The target is the NAC domain-containing protein JA2L-like from Salvia.

Target sequence: MDELPPGRVFNPSDEEIIREYLTRKNNEEGFHTNMIHTVNFYDFDPDYLSGIHGASGNGVWYFFTKRKRSNRPITVVDRRAGNGDWKVVDVVKDIMHDGRRIGARSSFAYFTGPYRKTVRTDWMMREFTAPEIEVRFDDWVVCKMYEYKSISKRGNCSSIPDVVNEAGSSRKRNHDGEEKDGKAQHKRRVNSATATATASAR

Starting minibinder sequence: SEEERRRENEEQYEVLKDFQQEVMEELKELEERGEGDSEEGEEAREFILNLFDALLEVLMKMGNTEDKKKIKAEQKAFRQ

Computed backbone of the complex, before any changes:
């Protein structure tokens, strides 16, 4: 998993994130990969992290980090980061392999702004954990960070796959799997599609 | 305290509901472009379905029977 074919982006499935990266990070001293950065993820704004780390070529960033304890009554993990807060936006998903639960995925959106007027930004994050009954703060987790933008502007994944469009496709290939060379549907693969400002206004 | 727990649950509910409405709007745009049956449309539907489950979980923690019935009705209508 250290190298990718030319023209391929690093886009592991949920299973691969847990099996090939997270489990090894937690269990193998000296495990190292260039594909996932080790940072104090919850110390920084996502804008800062995206500015100093290279995306995987599809506007997706992957980080190893450790979770912080919270003093709030229901929220066990403190996910405040920089000037904002990562808030849950989906159910926790069990990740299965061969009928066994191998971990979990939680989904968050980043909120920023004054105490009484926080707003949701375009930043999204999925946090992957080992199997646990209660939070194990000594364990590593993987944070998959990306921007949620208009789905219609990124429906073609030929050259620049949209992470949002592929979030559900980590369980399967996207519609672009019909063309192997990644150039078959160039009409929708215009690289400028990442500048779809009209959707980001929402 | 009980007030803090209620406030946290209410904030979580609003976050989930607002996000679901945004994904529903994205699905509507896809449908208007004739792309509702695309892979992107199917993924949006999966997100929306998952968000119904998340909303119901929060409402159960809040003990909010009235909104739970409303969300279940919306969920049923969406599946059809």
């Amino acid at each position: 998993m250290d190298e990718l074919p030319p023209g391929r982006v690093f886009n592991p499935s949920d299973e691969e994130i847990i099996r090939e990266y997270l489990t090894r990070k937690n269990n193998e001293e000296g495990f190292h990969t260039n594909m996932i950065h080790t940072v104090n993820f919850y110390d920084f704004d996502p804008d800062y992290l995206s500015g100093i780390h290279g995306a995987s070529g599809n506007g997706v960033w992957y980080f190893f980090t450790k979770r912080k304890r919270s003093n709030r009554p229901i929220t066990v993990v403190d996910r405040r980061a920089g000037n904002g807060d990562w808030k849950v936006v989906d159910v926790v998903k069990d990740i299965m392999h061969d009928g066994r639960r191998i971990g979990a995925r939680s989904s968050f959106a980043y909120f920023t702004g004054p105490y009484r007027k926080t707003v949701r930004t375009d930043w999204m994050m999925r946090e992957f954990t080992a199997p646990e009954i209660e939070v194990r703060f000594d364990d590593w987790v993987v944070c998959k960070m990306y921007e949620y933008k208009s789905i219609s502007k990124r429906g073609n994944c030929s050259s620049i796959p949209d992470v949002v469009n592929e979030a559900g496709s980590s369980r399967k290939r996207n519609h672009d799997g019909e063309e192997k060379d990644g150039k078959a549907q160039h009409k929708r693969r215009v690289n400028s599609a990442t500048a779809t400002a009209t959707a980001s206004a929402r | 305290s009980e007030e803090e727990r209620r406030r946290e649950n209410e904030e979580q509910y609003e976050v989930l509901k607002d996000f679901q409405q945004e994904v529903m709007e994205e699905l509507k745009e896809l449908e208007e472009r004739g792309e509702g049956d695309s892979e992107e449309g199917e993924e949006a539907r999966e997100f929306i379905l998952n968000l119904f489950d998340a909303l119901l979980e929060v409402l159960m923690k809040m003990g909010n029977t009235e909104d739970k019935k409303k969300i279940k009705a919306e969920q049923k209508a969406f599946r059809q």

Every structure and binding change here is a computed prediction, not a measurement.

## Design 1

Q: Would the F19R, N50Q variant be preferred over the starting binder for engaging the target?

A: No, it is predicted to bind far worse. In the first helix, F19 rests against target V89, R120, M124 and Y148; in the second, N50 hydrogen-bonds to target K93. The variant finds no reliable pose. Arginine plausibly suits that largely hydrophobic patch poorly, though either replacement could be responsible.

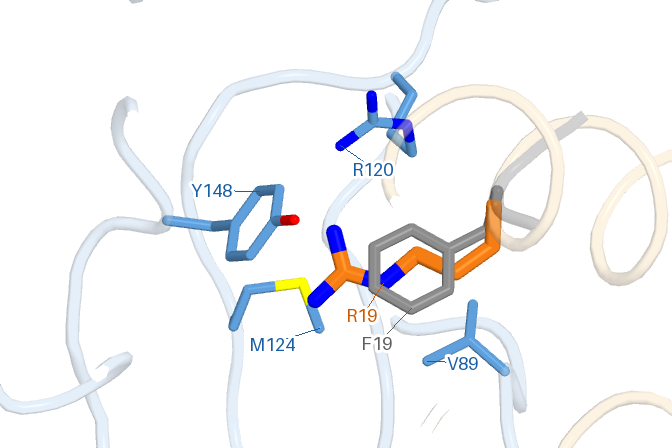
F19R overlaid on the earlier pose near target V89, R120, M124 and Y148, with the old side chain gray, the new one orange and target residues blue. Each close-up shows one of several predicted models, with close polar atoms joined by dashes; only those that persist from model to model count as bonds in the text.

## Design 2

Q: Does the Q12Y, E26D variant lose or gain affinity relative to the running best?

A: Neither, by prediction. Y12 hydrogen-bonds to the backbone of target V88, which Q12 only grazed. The shorter D26 keeps glutamate's backbone bond to target I151 and adds hydrogen bonds to Y148, S150 and S152. However, binder R5 and E8 lose contacts with target P73 and T75, perhaps cancelling the gains.

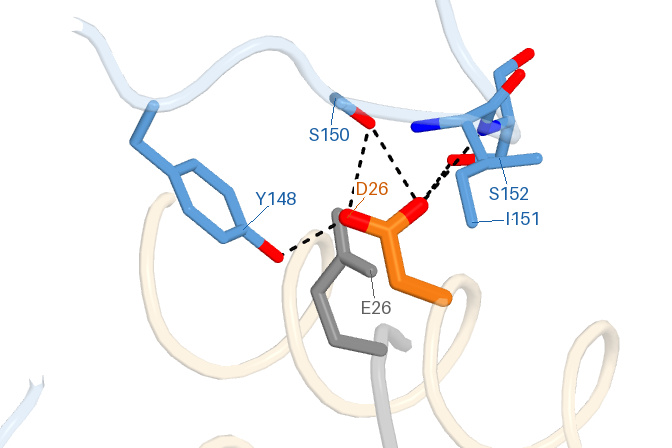
E26D beside target Y148, S150, I151 and S152.

## Design 3

Q: Does binding get worse or better with E22K and E25R?

A: Far worse, the prediction says, and no dependable pose emerges. E22 formed a salt bridge with target R120, while E25 had no lasting contact. Lysine at 22 would turn attraction into repulsion, making it the likelier culprit.

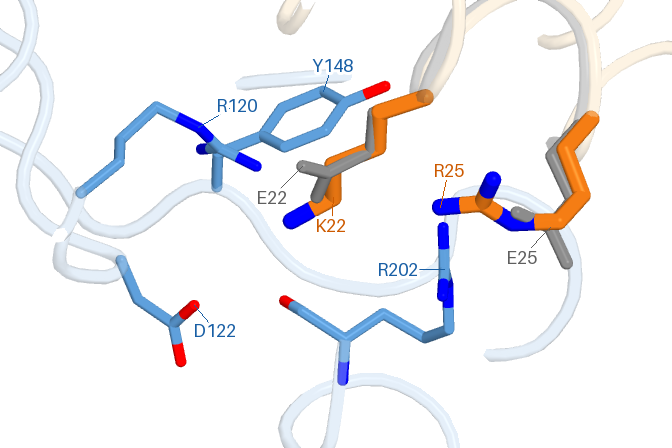
E22K and E25R overlaid on the earlier pose near target R120, D122, Y148 and R202.

## Design 4

Q: How does F19Q change binding to the target?

A: It severely erodes predicted binding. This replacement alone leaves the binder without a credible pose. Glutamine is uncharged, so the trouble at 19 seems to go beyond charge: the patch around target V89, M124 and Y148 probably needs a large nonpolar partner.

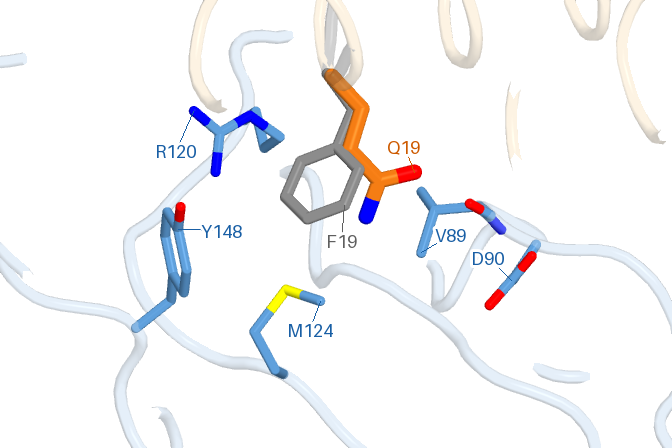
F19Q overlaid on the earlier pose near target V89, D90, R120, M124 and Y148.

## Design 5

Q: Is this binder improved by E39K and E43D?

A: It appears not; predicted binding stays about level. Position 39, in the second helix, makes no persistent contact either way. E43 brushed target V164 and N165, whereas D43 forms a salt bridge with target R173, to no evident benefit.

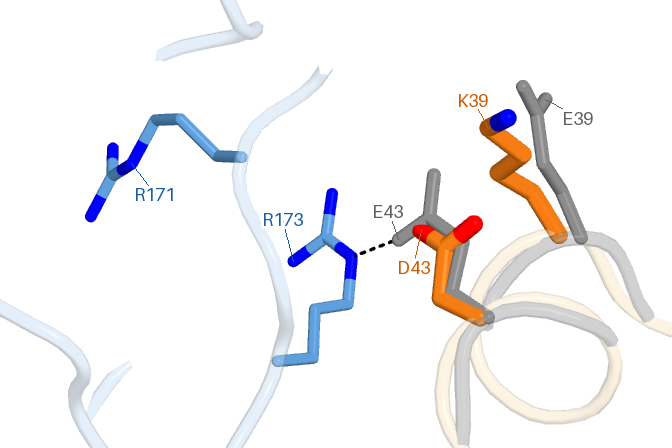
E43D and E39K near target R171 and R173, with the old binder overlaid on the new pose.

## Design 6

Q: Would the E29I, E57Q variant be preferred over the running best?

A: Yes, it is predicted to bind better, and both replacements carry forward. E29 only skimmed target S152, but I29 packs against target I151, joining binder L30 there. Position 57 grazes target V91 before and after. The new hydrophobic contact is the likelier explanation, though it is not tested alone.

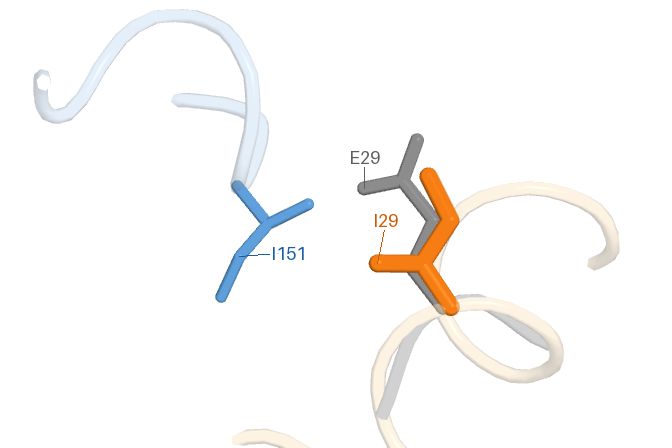
E29I beside target I151, with the old binder overlaid on the new pose.

## Design 7

Q: Does the R7M, E8R, E42P variant lose or gain affinity?

A: It loses predicted affinity. E8 made a salt bridge with target R72 and hydrogen bonds to the loop at I74 and T75. R8 gives these up and brings a positive charge close to R72, which probably hurts. Positions 7 and 42 have no regular contacts, although proline could also disturb the second helix.

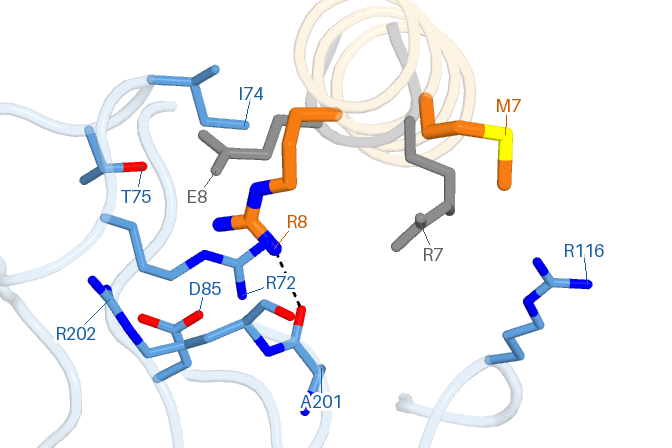
E8R and R7M near target R72, I74, T75 and R116, with the old binder overlaid on the new pose.

## Design 8

Q: Does binding get worse or better with E25R and E26D?

A: Better, according to the prediction, and both replacements are kept. D26 again adds hydrogen bonds to target Y148, S150 and S152, while R25 only brushes S152. Binder F19 and V23 gain packing against target Y148, though E8 loses its bridge to target R72. The shorter acid may seat the helix more snugly, but its earlier pairing brought no gain, so it cannot take sole credit.

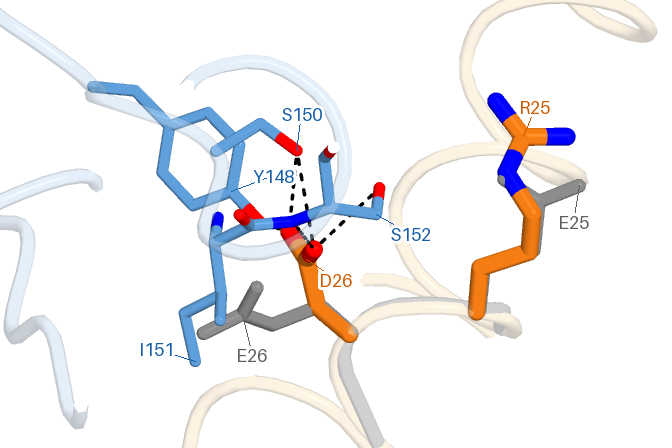
E26D and E25R beside target Y148, S150, I151 and S152, with the old binder overlaid on the new pose.

## Design 9

Q: How do E8Q, E43R and A54E change binding?

A: They erode predicted binding badly, and the binder adopts a different pose. Q8 still touches target I74, R43 reaches target V164, and E54 adds a backbone hydrogen bond to target V91. These contacts do not explain the loss. Removing the acid at 8 may matter, as may placing one at 54, where a small alanine sat against the acidic target D90.

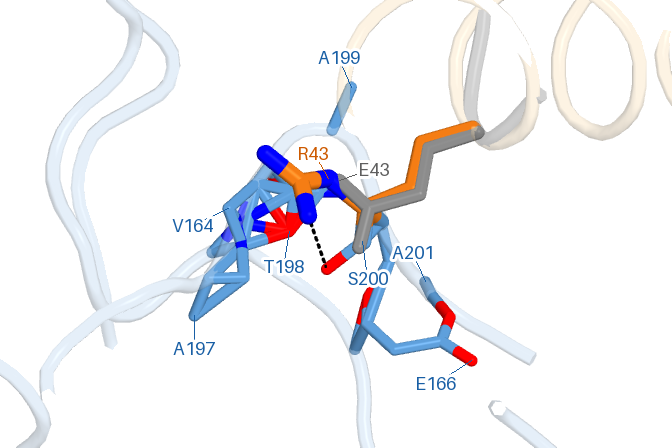
E43R near target V164 and E166, with the old binder overlaid on the new pose.

## Design 10

Q: Is this binder improved by V15I and N50W?

A: It appears not; predicted binding worsens. I15 touches target F111 just as valine did. W50 lies against target D90, K93 and R105 but forfeits asparagine's hydrogen bonds to D90 and K93, and binder L51 leaves target V89. A bulky ring may suit this charged patch poorly, though I15 could contribute.

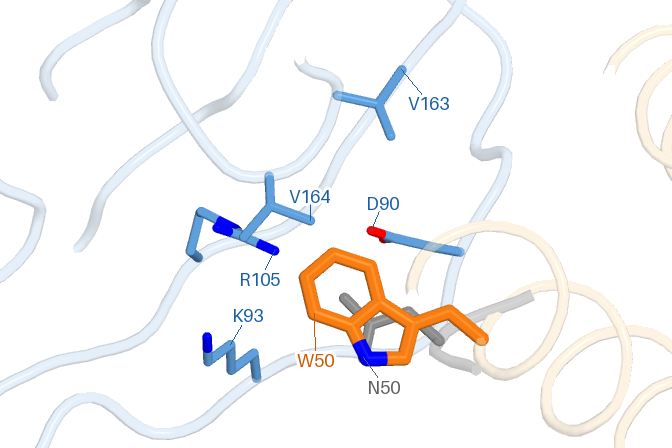
N50W near target D90, K93 and R105.

## Design 11

Q: Would the F19K, D26T variant be preferred over the running best?

A: No, the running best is predicted to bind far better. The variant has no trustworthy pose. It removes both the ring on target V89, M124 and Y148 and the acid bonded to target Y148, S150 and S152. Given F19Q, losing the ring could be enough, so the effect of T26 remains unknown.

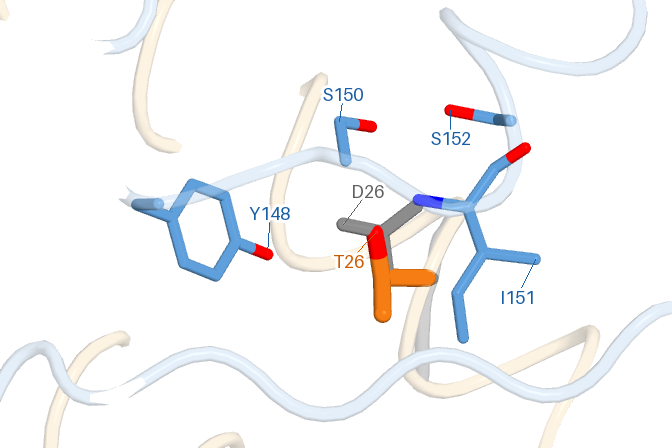
D26T overlaid on the earlier pose near target Y148, S150, I151 and S152.

## Design 12

Q: Does the E22R, F47I variant lose or gain affinity?

A: It suffers a large predicted loss, with no convincing pose. E22 paired with target R120 and hydrogen-bonded to S150, while F47 packed against target M124. As with E22K, a positive charge facing R120 is the natural suspect, though neither reversal is tested alone.

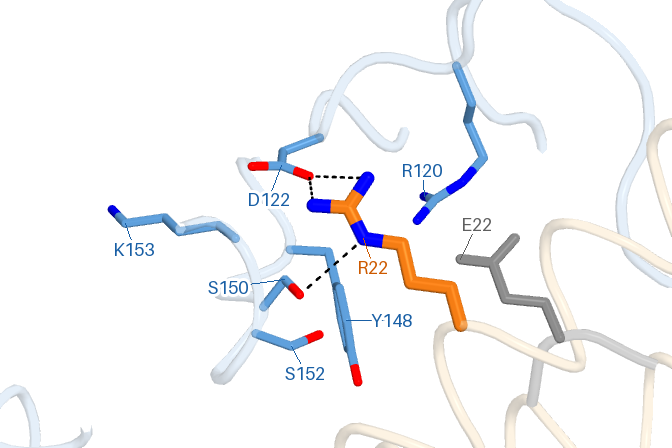
E22R near target R120, D122, Y148 and S150.

## Design 13

Q: Does binding get worse or better with N9L?

A: Better, as modelled, and L9 joins the running best. N9 had no consistent partner, whereas leucine packs against target I74. Binder E8 also regains backbone hydrogen bonds to target I74 and T75, although a few contacts elsewhere lapse. This single replacement earns the credit, probably by covering a hydrophobic side chain and steadying this end of the helix.

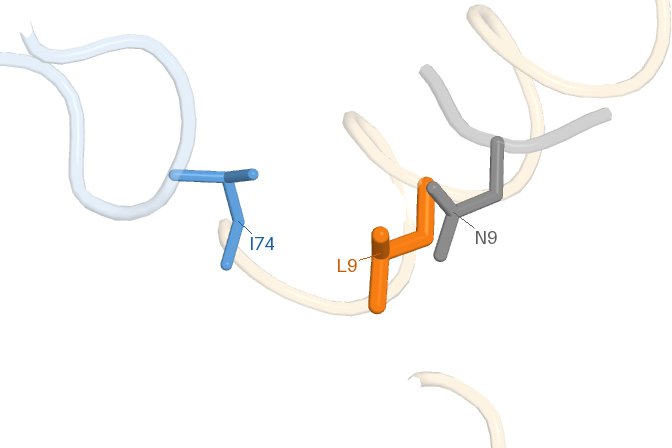
N9L beside target I74.

## Design 14

Q: How do V15I and D26E change binding?

A: They sharply erode predicted binding. I15 keeps valine's contacts with target K87 and F111. E26 still lies against target S150 and I151 but loses all of aspartate's hydrogen bonds, suggesting that the extra carbon misplaces the acid in this design. Still, both variants containing I15 fare worse, so it cannot be cleared.

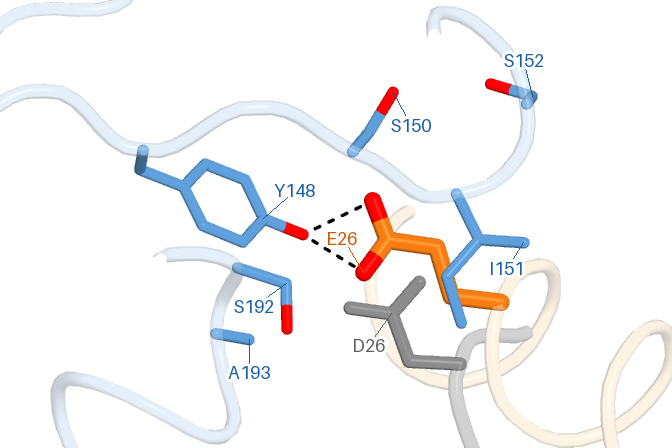
D26E near target Y148, S150, I151 and S152.

## Design 15

Q: Is this binder improved by A44F, F47M and Q75Y?

A: It appears so; predicted binding strengthens, and all three carry forward. F44 reaches target Y148, where alanine made no lasting contact. M47 gives up phenylalanine's contact with target D90, and position 75, in the third helix, stays out of the interface. Binder E11 gains a salt bridge to target R72, while D26 loses some hydrogen bonds. The new aromatic packing is a plausible cause, but it is not isolated.

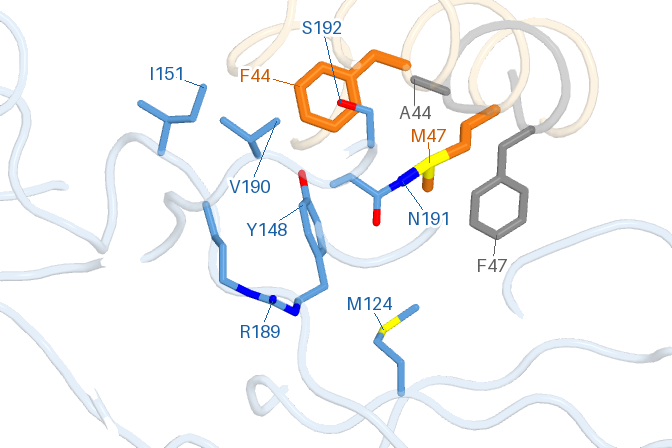
A44F and F47M near target M124, Y148, I151 and V190.

## Design 16

Q: Would the D53E variant be preferred over the running best?

A: No, the two are predicted to bind about equally. The longer E53 packs against target V91, which aspartate only brushed, and binder E40 loses its contact with target V190. An acid probably gains little from lying against valine.

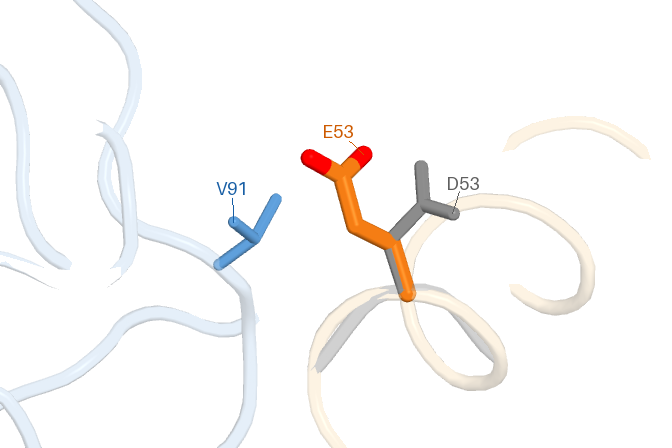
D53E beside target V91, with the old binder overlaid on the new pose.

## Design 17

Q: Does the Q57K variant lose or gain affinity?

A: Neither gain nor loss is predicted. Lysine, like glutamine, only skims target V91, so this position seems peripheral. A few contacts elsewhere drop away, including binder E11's bridge to target R72, without apparent cost.

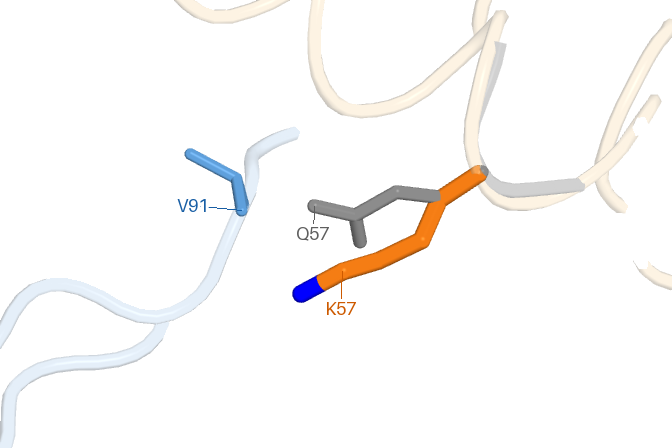
Q57K beside target V91.

## Design 18

Q: Does binding get worse or better with R25N, E43Q and N50R?

A: Most likely neither, going by the prediction. Positions 25 and 43 make little or no contact. R50 trades a hydrogen bond to target K93 for a salt bridge with target D90, but it also approaches the positive target R126, so the effects may cancel.

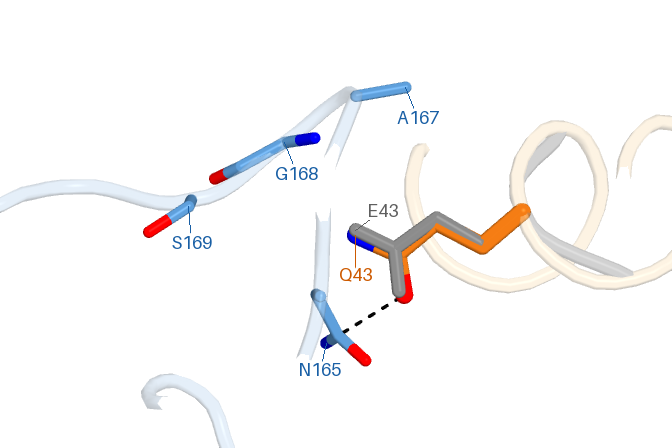
E43Q near target N165, A167, G168 and S169, with the old binder overlaid on the new pose.

## What the target wants

Design 15 is the best overall, and it is predicted to bind far better than the start. It carries N9L, E25R, E26D, E29I, A44F, F47M, E57Q and Q75Y.

Final sequence: SEEERRRELEEQYEVLKDFQQEVMRDLKILEERGEGDSEEGEEFREMILNLFDALLQVLMKMGNTEDKKKIKAEYKAFRQ

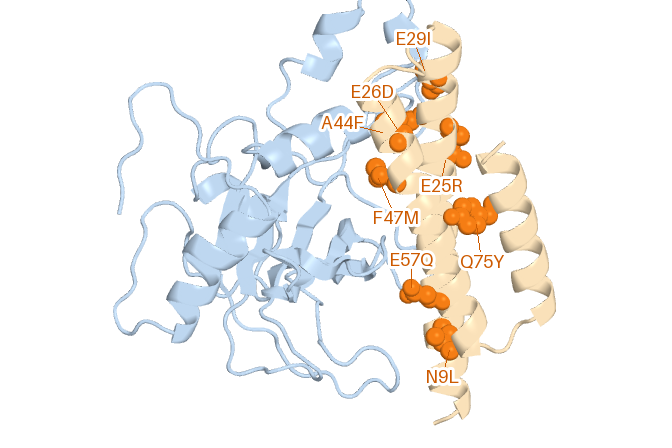
The final complex, with the target pale blue, the binder pale orange and side chains that differ from the start as orange spheres.

The predictions favor a binder whose first helix carries most of the interface. At its centre they favor an aromatic ring at 19, against target V89, R120, M124 and Y148, with nonpolar V15 and L16 nearby. Further hydrophobic side chains belong where the target offers its own: leucine at 9 against I74 and, with less direct evidence, isoleucine at 29 against I151 and phenylalanine at 44 against Y148.

They also favor three acids: E8 at the target's R72 to T75 loop, E22 facing target R120, and the short D26 beside target Y148 to S152. Position 50 appears to suit a polar side chain, while 53 and 57 tolerate the polar replacements tried.

Above all, the predictions argue against a polar or charged residue at 19. On the evidence of combined replacements, they also discourage positive charge at 8 or 22, a return to glutamate at 26, and added bulk from isoleucine at 15 or tryptophan at 50.